The target was a sulfurtransferase TusA family protein.

Target sequence: MEKINCLGEICPIPIIHLQKQIHKIQNGEVIMIITDHSCTLSSIKDFCKKHTFSYQSEEVITGVWEIEVYKTL

Starting nanobody, numbered sequentially along the chain: EVQLVESGGGLVQAGGSLRLSCAASGFTSDDNDSYWYRQAPGKEREWVAAILDDGFTAYADSVKGRFTISRDNSKNTVYLQMNSLKPEDTAVYYCNVVEQLGVYGKYTYWGQGTQVTVSS

Predicted starting complex, target first:
């Protein structure tokens, strides 16, 4: 699972990283985004809807999320 | 010490072109993502373009088709070619570089900015 450190990054930067990974996600790889900005959650939700991907988020400490993005089965 | 120096800004008439440069020094790796941002008076800084460490590029909708980001790794320089400039492109343009240090570490660097003014 590839992990992308987006701490301190605002929208749309985490989405740029996910756009780069679309082919990997389509091939069944799981990509993790690490963020401290809540707007990234909303942006990832929209990105997943657009590409028919799924996501799973976890707030691992207050204000920090780990978000797995993967191909919808 | 990492330093970023922007250049190439100036005054240009609408429809004209400019090429901005961001010369970098002091990096110890090629694993860098580079970005251009801009900030107009009274507005928040906004993202303009990205070139990631593997050459992937992305653009804000407002500049797609007019601006091109590129990198010359032999010169440690990132460029922003700006064509078909409009008065709304008037801003201070900032170079931003993020040096990745594995999963949990990164360094973020900013240049001083270069003024771009587009007259009608």
């Amino acid at each position: 699972m590839e992990k992308i450190n987006c701490l301190g990054e605002i929208c749309p930067i985490p989405i740029i990283h996910l756009q780069k990974q679309i082919h990997k996600i389509q091939n069944g790889e799981v990509i993790m985004i690490i963020t401290d900005h809540s707007c990234t959650l909303s942006s990832i939700k929209d990105f997943c809807k657009k590409h028919t991907f799924s996501y799973q988020s976890e707030e691992v400490i207050t204000g920090v999320w780990e978000i797995e993005v993967y191909k919808t089965l | 010490e990492v330093q970023l120096v922007e250049s190439g800004g100036g005054l240009v008439q609408a429809g004209g072109s400019l090429r901005l440069s961001c010369a970098a020094s002091g990096f110890t790796s090629d694993d860098n993502d580079s970005y251009w941002y801009r900030q107009a008076p009274g507005k928040e800084r906004e993202w303009v373009a990205a070139i990631l460490d593997d050459g992937f590029t992305a653009y804000a909708d407002s500049v797609k088709g007019r601006f091109t980001i590129s990198r010359d790794n032999s010169k440690n320089t990132v460029y922003l070619q700006m064509n078909s400039l409009k008065p709304e492109d008037t801003a201070v343009y900032y170079c931003n570089v993020v040096e990745q240090l594995g999963v949990y570490g990164k360094y973020t660097y900013w240049g001083q900015g270069t003024q771009v003014t587009v007259s009608s």

All structures and changes in binding below were computed, not measured.

## L52F/F56E/Q100L

The binder's CDR2 residues L52 and F56 lay against a target helix, L52 at I16, H17 and K20, and F56 at I16, Q19 and K20. Q100, in CDR3, grazed target N5. Carrying L52F/F56E/Q100L, the binder was predicted to bind less well than its parent, the starting design. No reliable pose emerged, but a charged glutamate plausibly suited the I16 surface poorly.

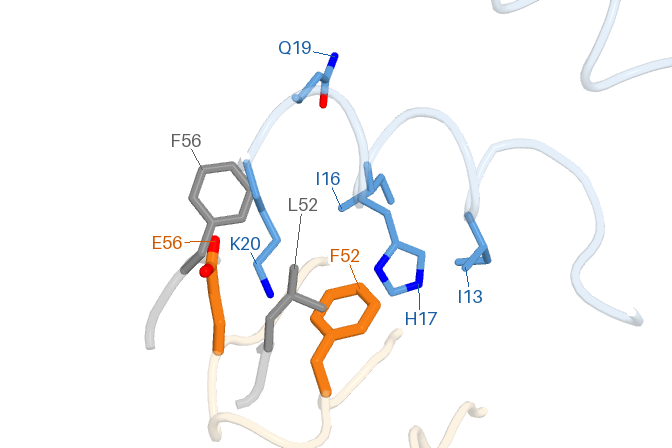
L52F and F56E beside target I13, I16, H17, Q19 and K20, with old side chains gray, new ones orange and target residues blue. Only one of the repeated predictions is pictured each time, with dashes for its possible hydrogen bonds; the description keeps to bonds found in a majority of the models.

## L52F/V103Y

L52F again replaced the leucine on the helix. V103, in CDR3, rested against K3 on a target strand and made a backbone hydrogen bond to N5. The way I see it, L52F/V103Y was a predicted loss for binding. The mutant could not be placed with confidence, and either ring may have been too bulky.

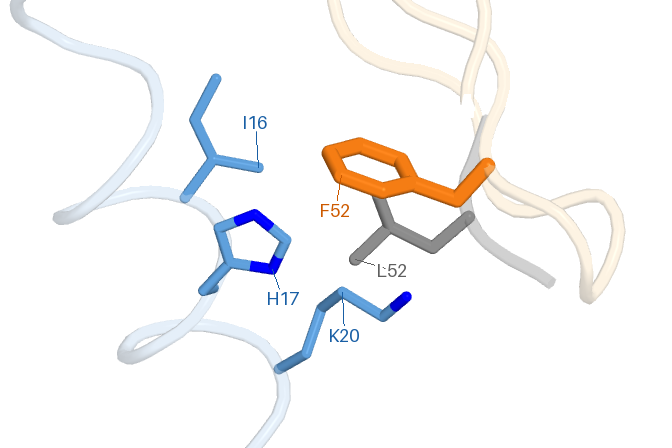
L52F beside target I16, H17 and K20.

## F56Q/G105N

F56 covered target I16, Q19 and K20, while CDR3's G105 only brushed N5. With F56Q/G105N, the binder was expected to bind far less tightly. Its pose was uncertain. Glutamine may have been a poor replacement for a broad nonpolar ring, though G105N could have contributed.

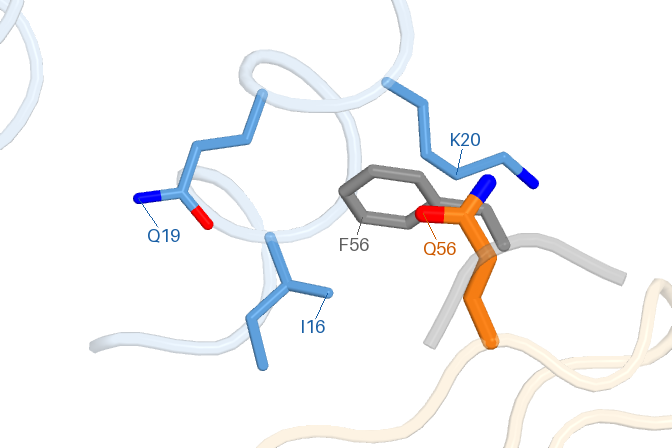
F56Q beside target I16, Q19 and K20.

## D54K/V103Y

D54, in CDR2, lay against target K20 and formed a salt bridge with it, and V103 met K3 and N5. Introduced into the parent, D54K/V103Y produced essentially no net change in predicted binding and was not kept.

K54 had no lasting contact, and the binder's D53 traded its own salt bridge to K20 for a backbone hydrogen bond. Y103 still touched K3 but lost the bond to N5, while neighboring Y104 gained one to K3. The salt bridges therefore looked dispensable, and L52F became the likelier culprit in L52F/V103Y.

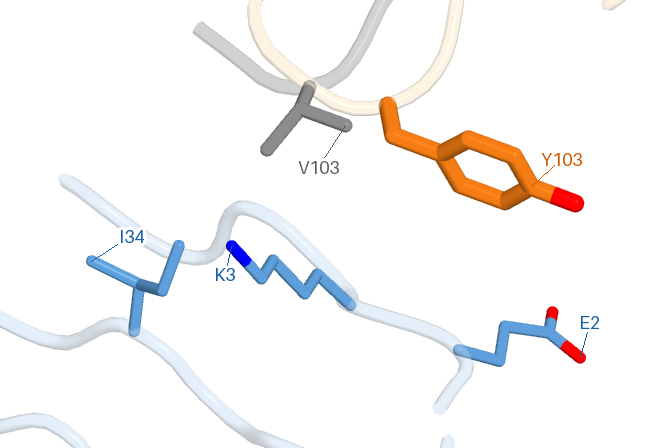
V103Y beside target E2, K3 and I34.

## A50I/Y104A

CDR2's small A50 sat against target I16, and CDR3's Y104 lightly touched K3 and N5. For binding to the target, A50I/Y104A was predicted to be very harmful. No dependable complex was modelled. Isoleucine may have crowded I16, or the loop may have needed its tyrosine.

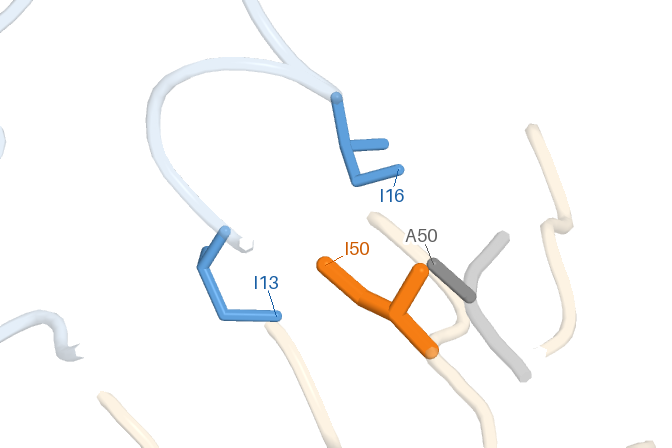
A50I beside target I13 and I16.

## T28I/L101R/G102S

T28 in CDR1 and L101 and G102 in CDR3 had no lasting target contact. Carrying T28I/L101R/G102S, the binder was about unchanged in predicted binding, and the parent stayed. The new residues also remained off the target, which probably explained their tolerance, although the binder's V103 lost its packing with K3, as did K106 with L7.

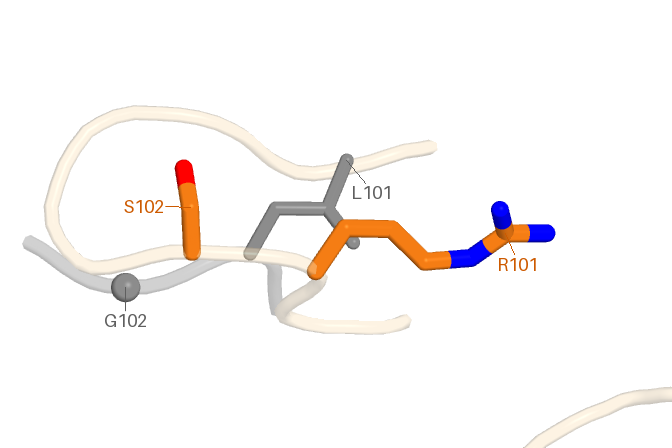
G102S and L101R, with the old binder laid onto the new pose and no target residue near enough to draw.

## D33H/Y35A/F56V

In CDR1, D33 skimmed target H17, while Y35 leaned on I13 and hydrogen-bonded to H17. F56 covered I16, Q19 and K20. D33H/Y35A/F56V came out as a large predicted loss for binding. The pose was unresolved, but removing both aromatic rings probably left much of the helix uncovered.

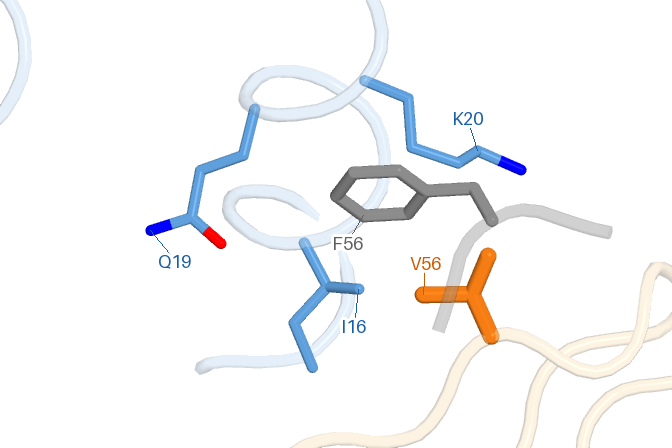
F56V beside target I16, Q19 and K20.

## L52S/D54W/A58V

These CDR2 positions all faced the target helix: L52 at I16, H17 and K20, D54 at K20, and A58 at I16. With L52S/D54W/A58V, the binder was expected to bind much less tightly. No trustworthy pose was found. Serine offered little nonpolar surface, and the larger tryptophan and valine may not have fitted.

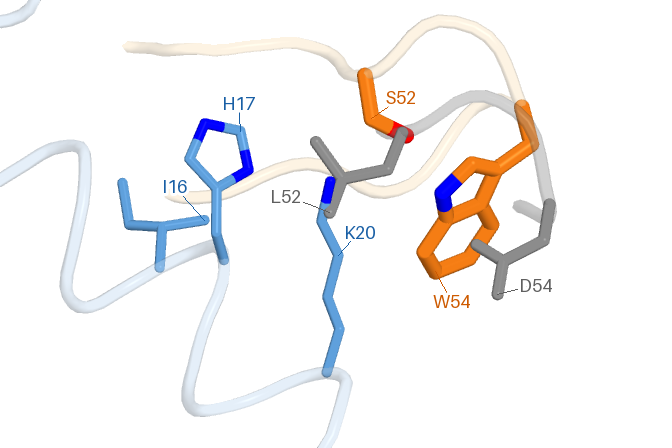
L52S and D54W beside target I16, H17 and K20.

## L52A/Y104R

L52 spanned target I16, H17 and K20, and Y104 lay at the edge of K3 and N5. Introduced into the parent, L52A/Y104R produced a large loss in predicted binding. The placement was unreliable. Alanine could have left a gap over the helix, and arginine could have been repelled by target K3.

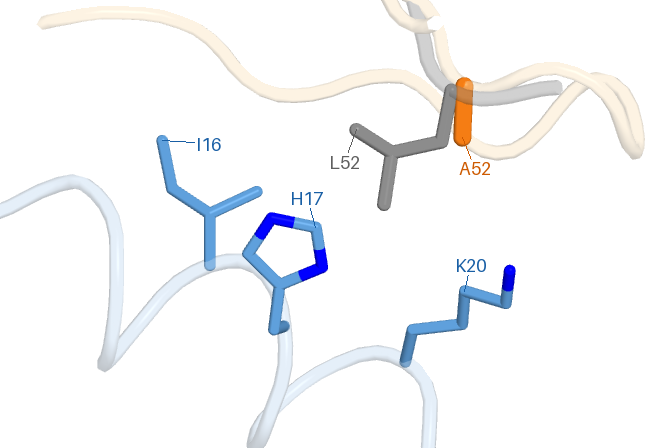
L52A beside target I16, H17 and K20, with the mutant laid onto the parent's pose.

## T28I/G105K

T28 was clear of the target, and G105 grazed its N5. For binding, T28I/G105K was predicted to be beneficial, and this mutant became the parent. I28 stayed clear and K105 still only grazed N5, so these contacts did not explain the gain. Replacing glycine may have steadied CDR3, though neither substitution was tested alone.

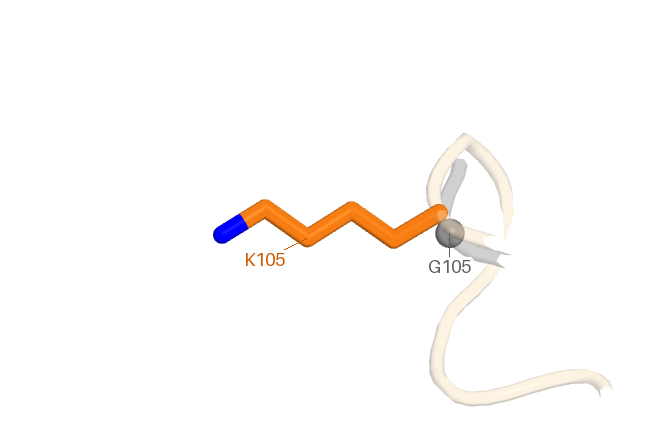
G105K, with no target residue near enough to draw.

## L52V/F56Y

L52 and F56 shared target I16 and K20, with L52 also reaching H17 and F56 reaching Q19. Carrying L52V/F56Y, the binder was severely impaired in predicted binding. With no credible pose, I could only infer that this patch was sensitive even to a shorter branched chain or an added hydroxyl.

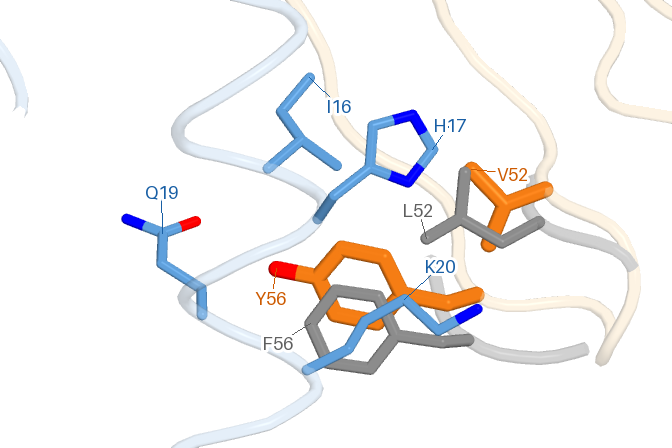
F56Y and L52V beside target I16, H17, Q19 and K20.

## V103D/Y104L

V103 met target K3 and N5, and in this parent Y104 rested on I34, another strand residue. As I read it, V103D/Y104L was a predicted loss for binding. D103 kept the backbone hydrogen bond to N5 but neither packed against K3 nor formed a salt bridge with it. L104 left I34 and only brushed N5. The lost packing was the likely cost.

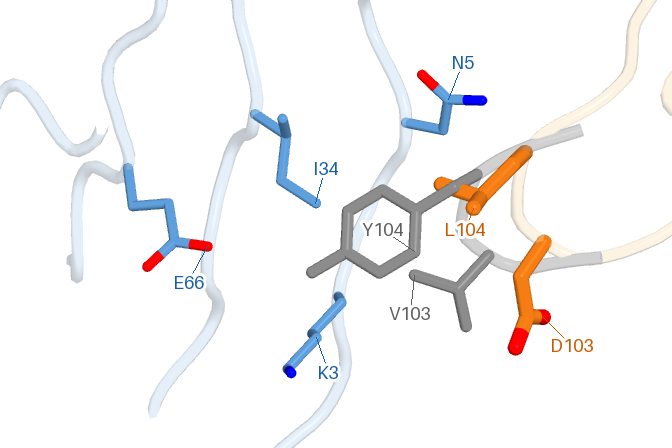
V103D and Y104L beside target K3, N5, I34 and E66.

## Q100Y/Y107N/T108S

In CDR3, Q100 made only glancing contact with target N5, and Y107 and T108 made none that lasted. With Q100Y/Y107N/T108S, the binder was expected to bind far more tightly, and it became the parent. Y100 settled against N5, while N107 and S108 stayed off the target. A flat ring against the asparagine was a plausible source of the gain, but the other substitutions may have helped shape the loop.

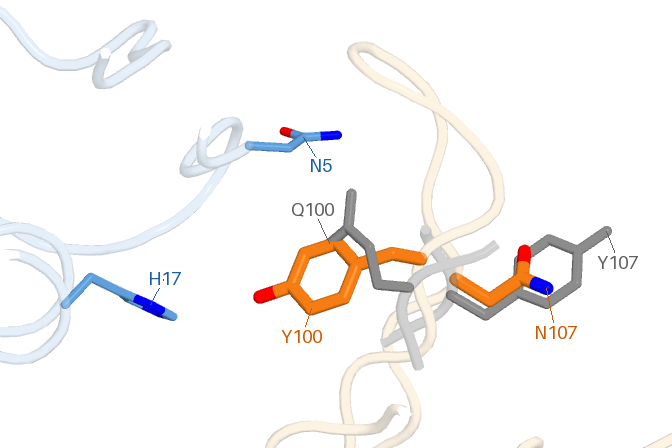
Q100Y and Y107N, with target N5 and H17.

## D54G/E99T

D54 had its packing and salt bridge with target K20, whereas CDR3's E99 had no steady contact. Introduced into the parent, D54G/E99T produced a predicted gain in binding, and both substitutions were carried forward.

Neither new residue held a target contact. As with D54K, the binder's D53 switched from a salt bridge to a backbone hydrogen bond with K20. Glycine may have eased the CDR2 turn, but the contacts gave no clear explanation.

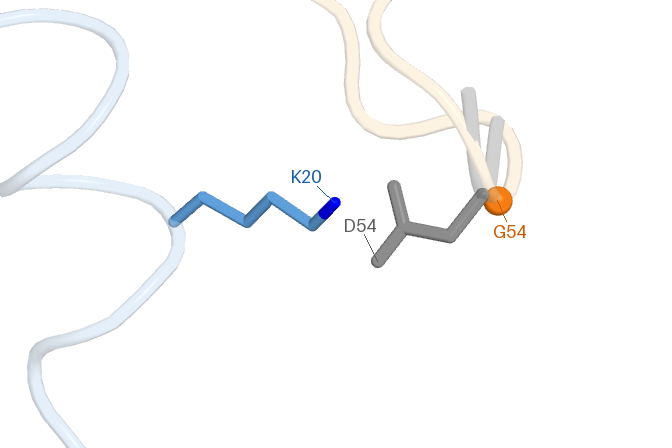
D54G near target K20.

## D33Y/Y100M

D33 just reached target H17, and Y100 lay against N5. For binding to the target, D33Y/Y100M was predicted to be harmful. Yet Y33 packed against H17, M100 still met N5, and the binder's D53 regained its salt bridge to K20. The contacts did not account for the loss, though flexible methionine may have supported N5 less well than a ring.

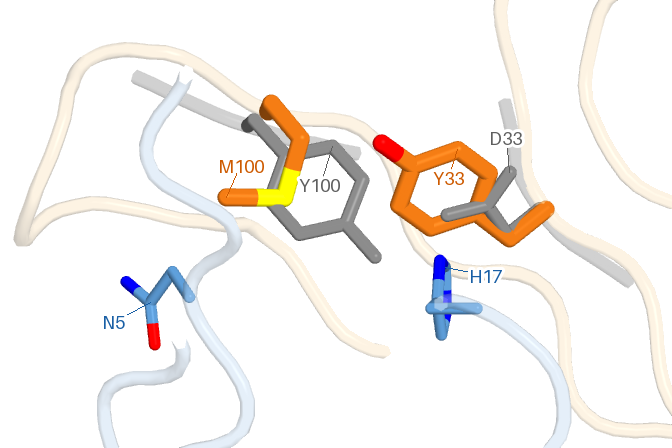
Y100M and D33Y beside target N5 and H17.

## F56L/V103L

In this parent F56 lay over target Q19 and K20, and V103 still met K3 and N5. Carrying F56L/V103L, the binder was greatly impaired in predicted binding and had no well-defined pose. Both positions stayed hydrophobic, so shape probably mattered. Since position 103 had tolerated tyrosine alongside D54K, I suspected F56L more.

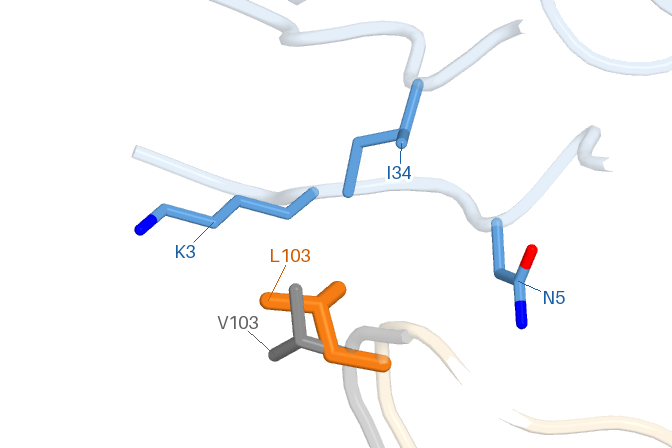
V103L beside target K3, N5 and I34.

## D53E/Y104F

D53 made its backbone hydrogen bond to target K20. Y104 now nestled against L7 and I34 and hydrogen-bonded to E66. To my eye, D53E/Y104F was a predicted loss for binding.

E53 kept the backbone bond and added a salt bridge to K20, and the binder's W47 picked up target P12. F104 retained only I34, however, while Y100 lost its packing with N5, as did K106 with L7. The tyrosine hydroxyl may have anchored CDR3 through E66.

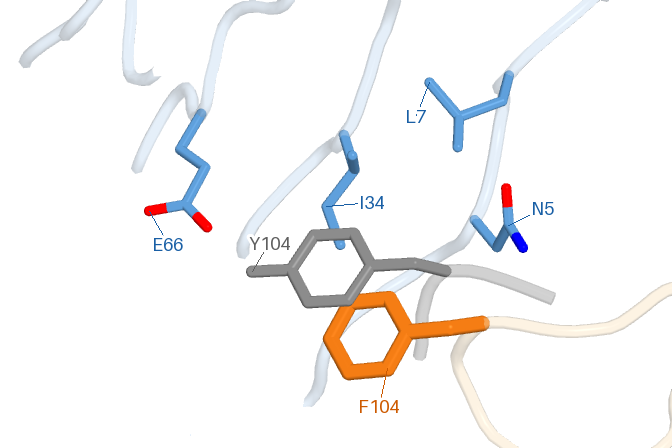
Y104F beside target N5, L7, I34 and E66.

## Y35R/G102R/V103I

Y35 engaged target I13 and H17, G102 skimmed N5, and V103 met K3 and N5. With Y35R/G102R/V103I, the binder was expected to bind far less tightly.

R35 still touched I13 but exchanged the H17 bond for a salt bridge to E9. R102 remained marginal, I103 added I34, D33 bonded to H17, and W47 reached P12. However, the binder's Y37, W47 and A50 lost their packing with target I10, I13 and I16, respectively. Arginine at 35 may have disturbed this hydrophobic center more than the new contacts could repay.

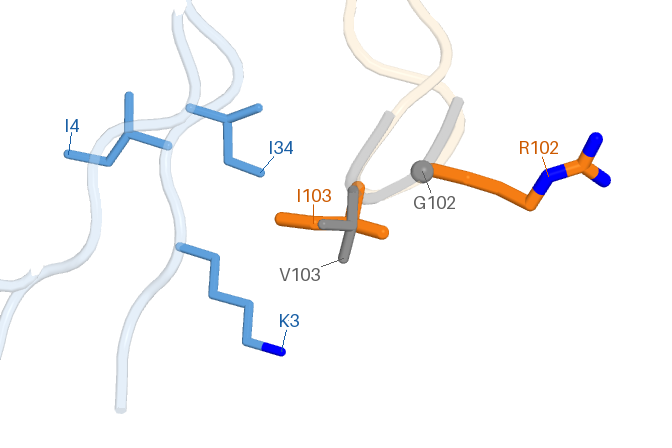
V103I and G102R, with target K3, I4 and I34.

## F56W/G102L

F56 covered target Q19 and K20, and G102 brushed N5. Introduced into the parent, F56W/G102L produced a loss in predicted binding. W56 reached I16 as well as Q19 and K20, but the binder's A50 lost I16, and L102 still hardly touched N5. The larger ring may have displaced existing packing.

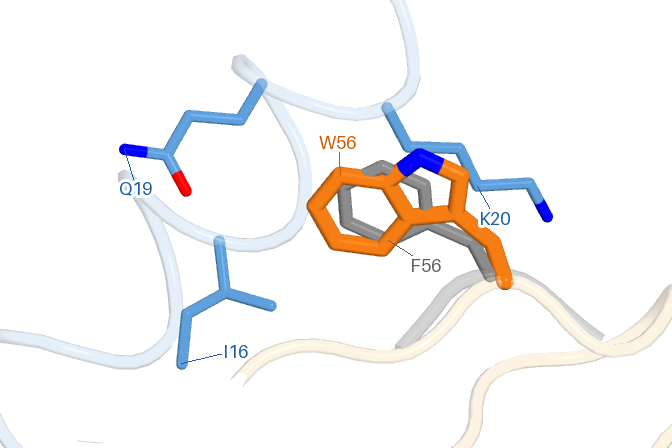
F56W beside target I16, Q19 and K20.

## What the predictions favored

The best design carried T28I/D54G/E99T/Q100Y/G105K/Y107N/T108S. It had a confidently modelled interface and was predicted to bind far better than the start.

Final sequence: EVQLVESGGGLVQAGGSLRLSCAASGFISDDNDSYWYRQAPGKEREWVAAILDGGFTAYADSVKGRFTISRDNSKNTVYLQMNSLKPEDTAVYYCNVVTYLGVYKKNSYWGQGTQVTVSS

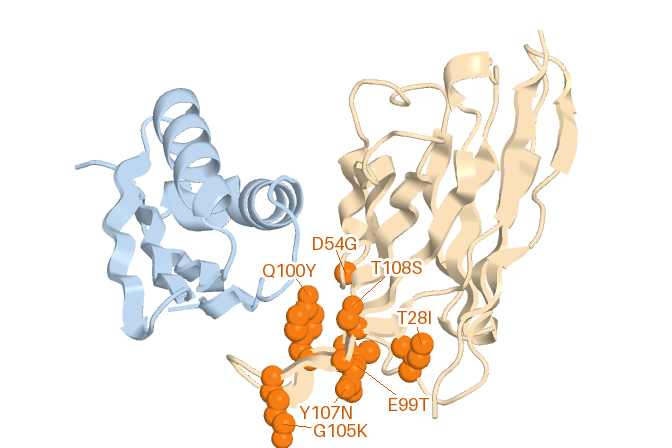
The final complex, with the target pale blue, the binder pale orange and side chains that differ from the start as orange spheres.

On the target's helix and adjoining loop, the predictions favored close-fitting nonpolar cover. The binder's framework Y37 met I10, framework W47 met I13 and I16, and Y35 combined packing against I13 with a hydrogen bond to H17. Small alanines at 50 and 58 lay against I16, with leucine at 52 and phenylalanine at 56 extending the cover to Q19 and K20.

On the target's strands and nearby loop, they favored a CDR3 with Y100 against N5, V103 against K3 and backbone-bonded to N5, and Y104 reaching L7, I34 and E66. The binder's K106 packed against N5 and L7, hydrogen-bonded to their backbone and paired with E9.

The predictions argued against replacing the binder's Y35, L52, F56 or Y104, or enlarging A50 or A58. Every such mutant fared worse, although each carried other substitutions too. Salt bridges to target K20 appeared optional, and adding a charge pair at the expense of packing was not favored.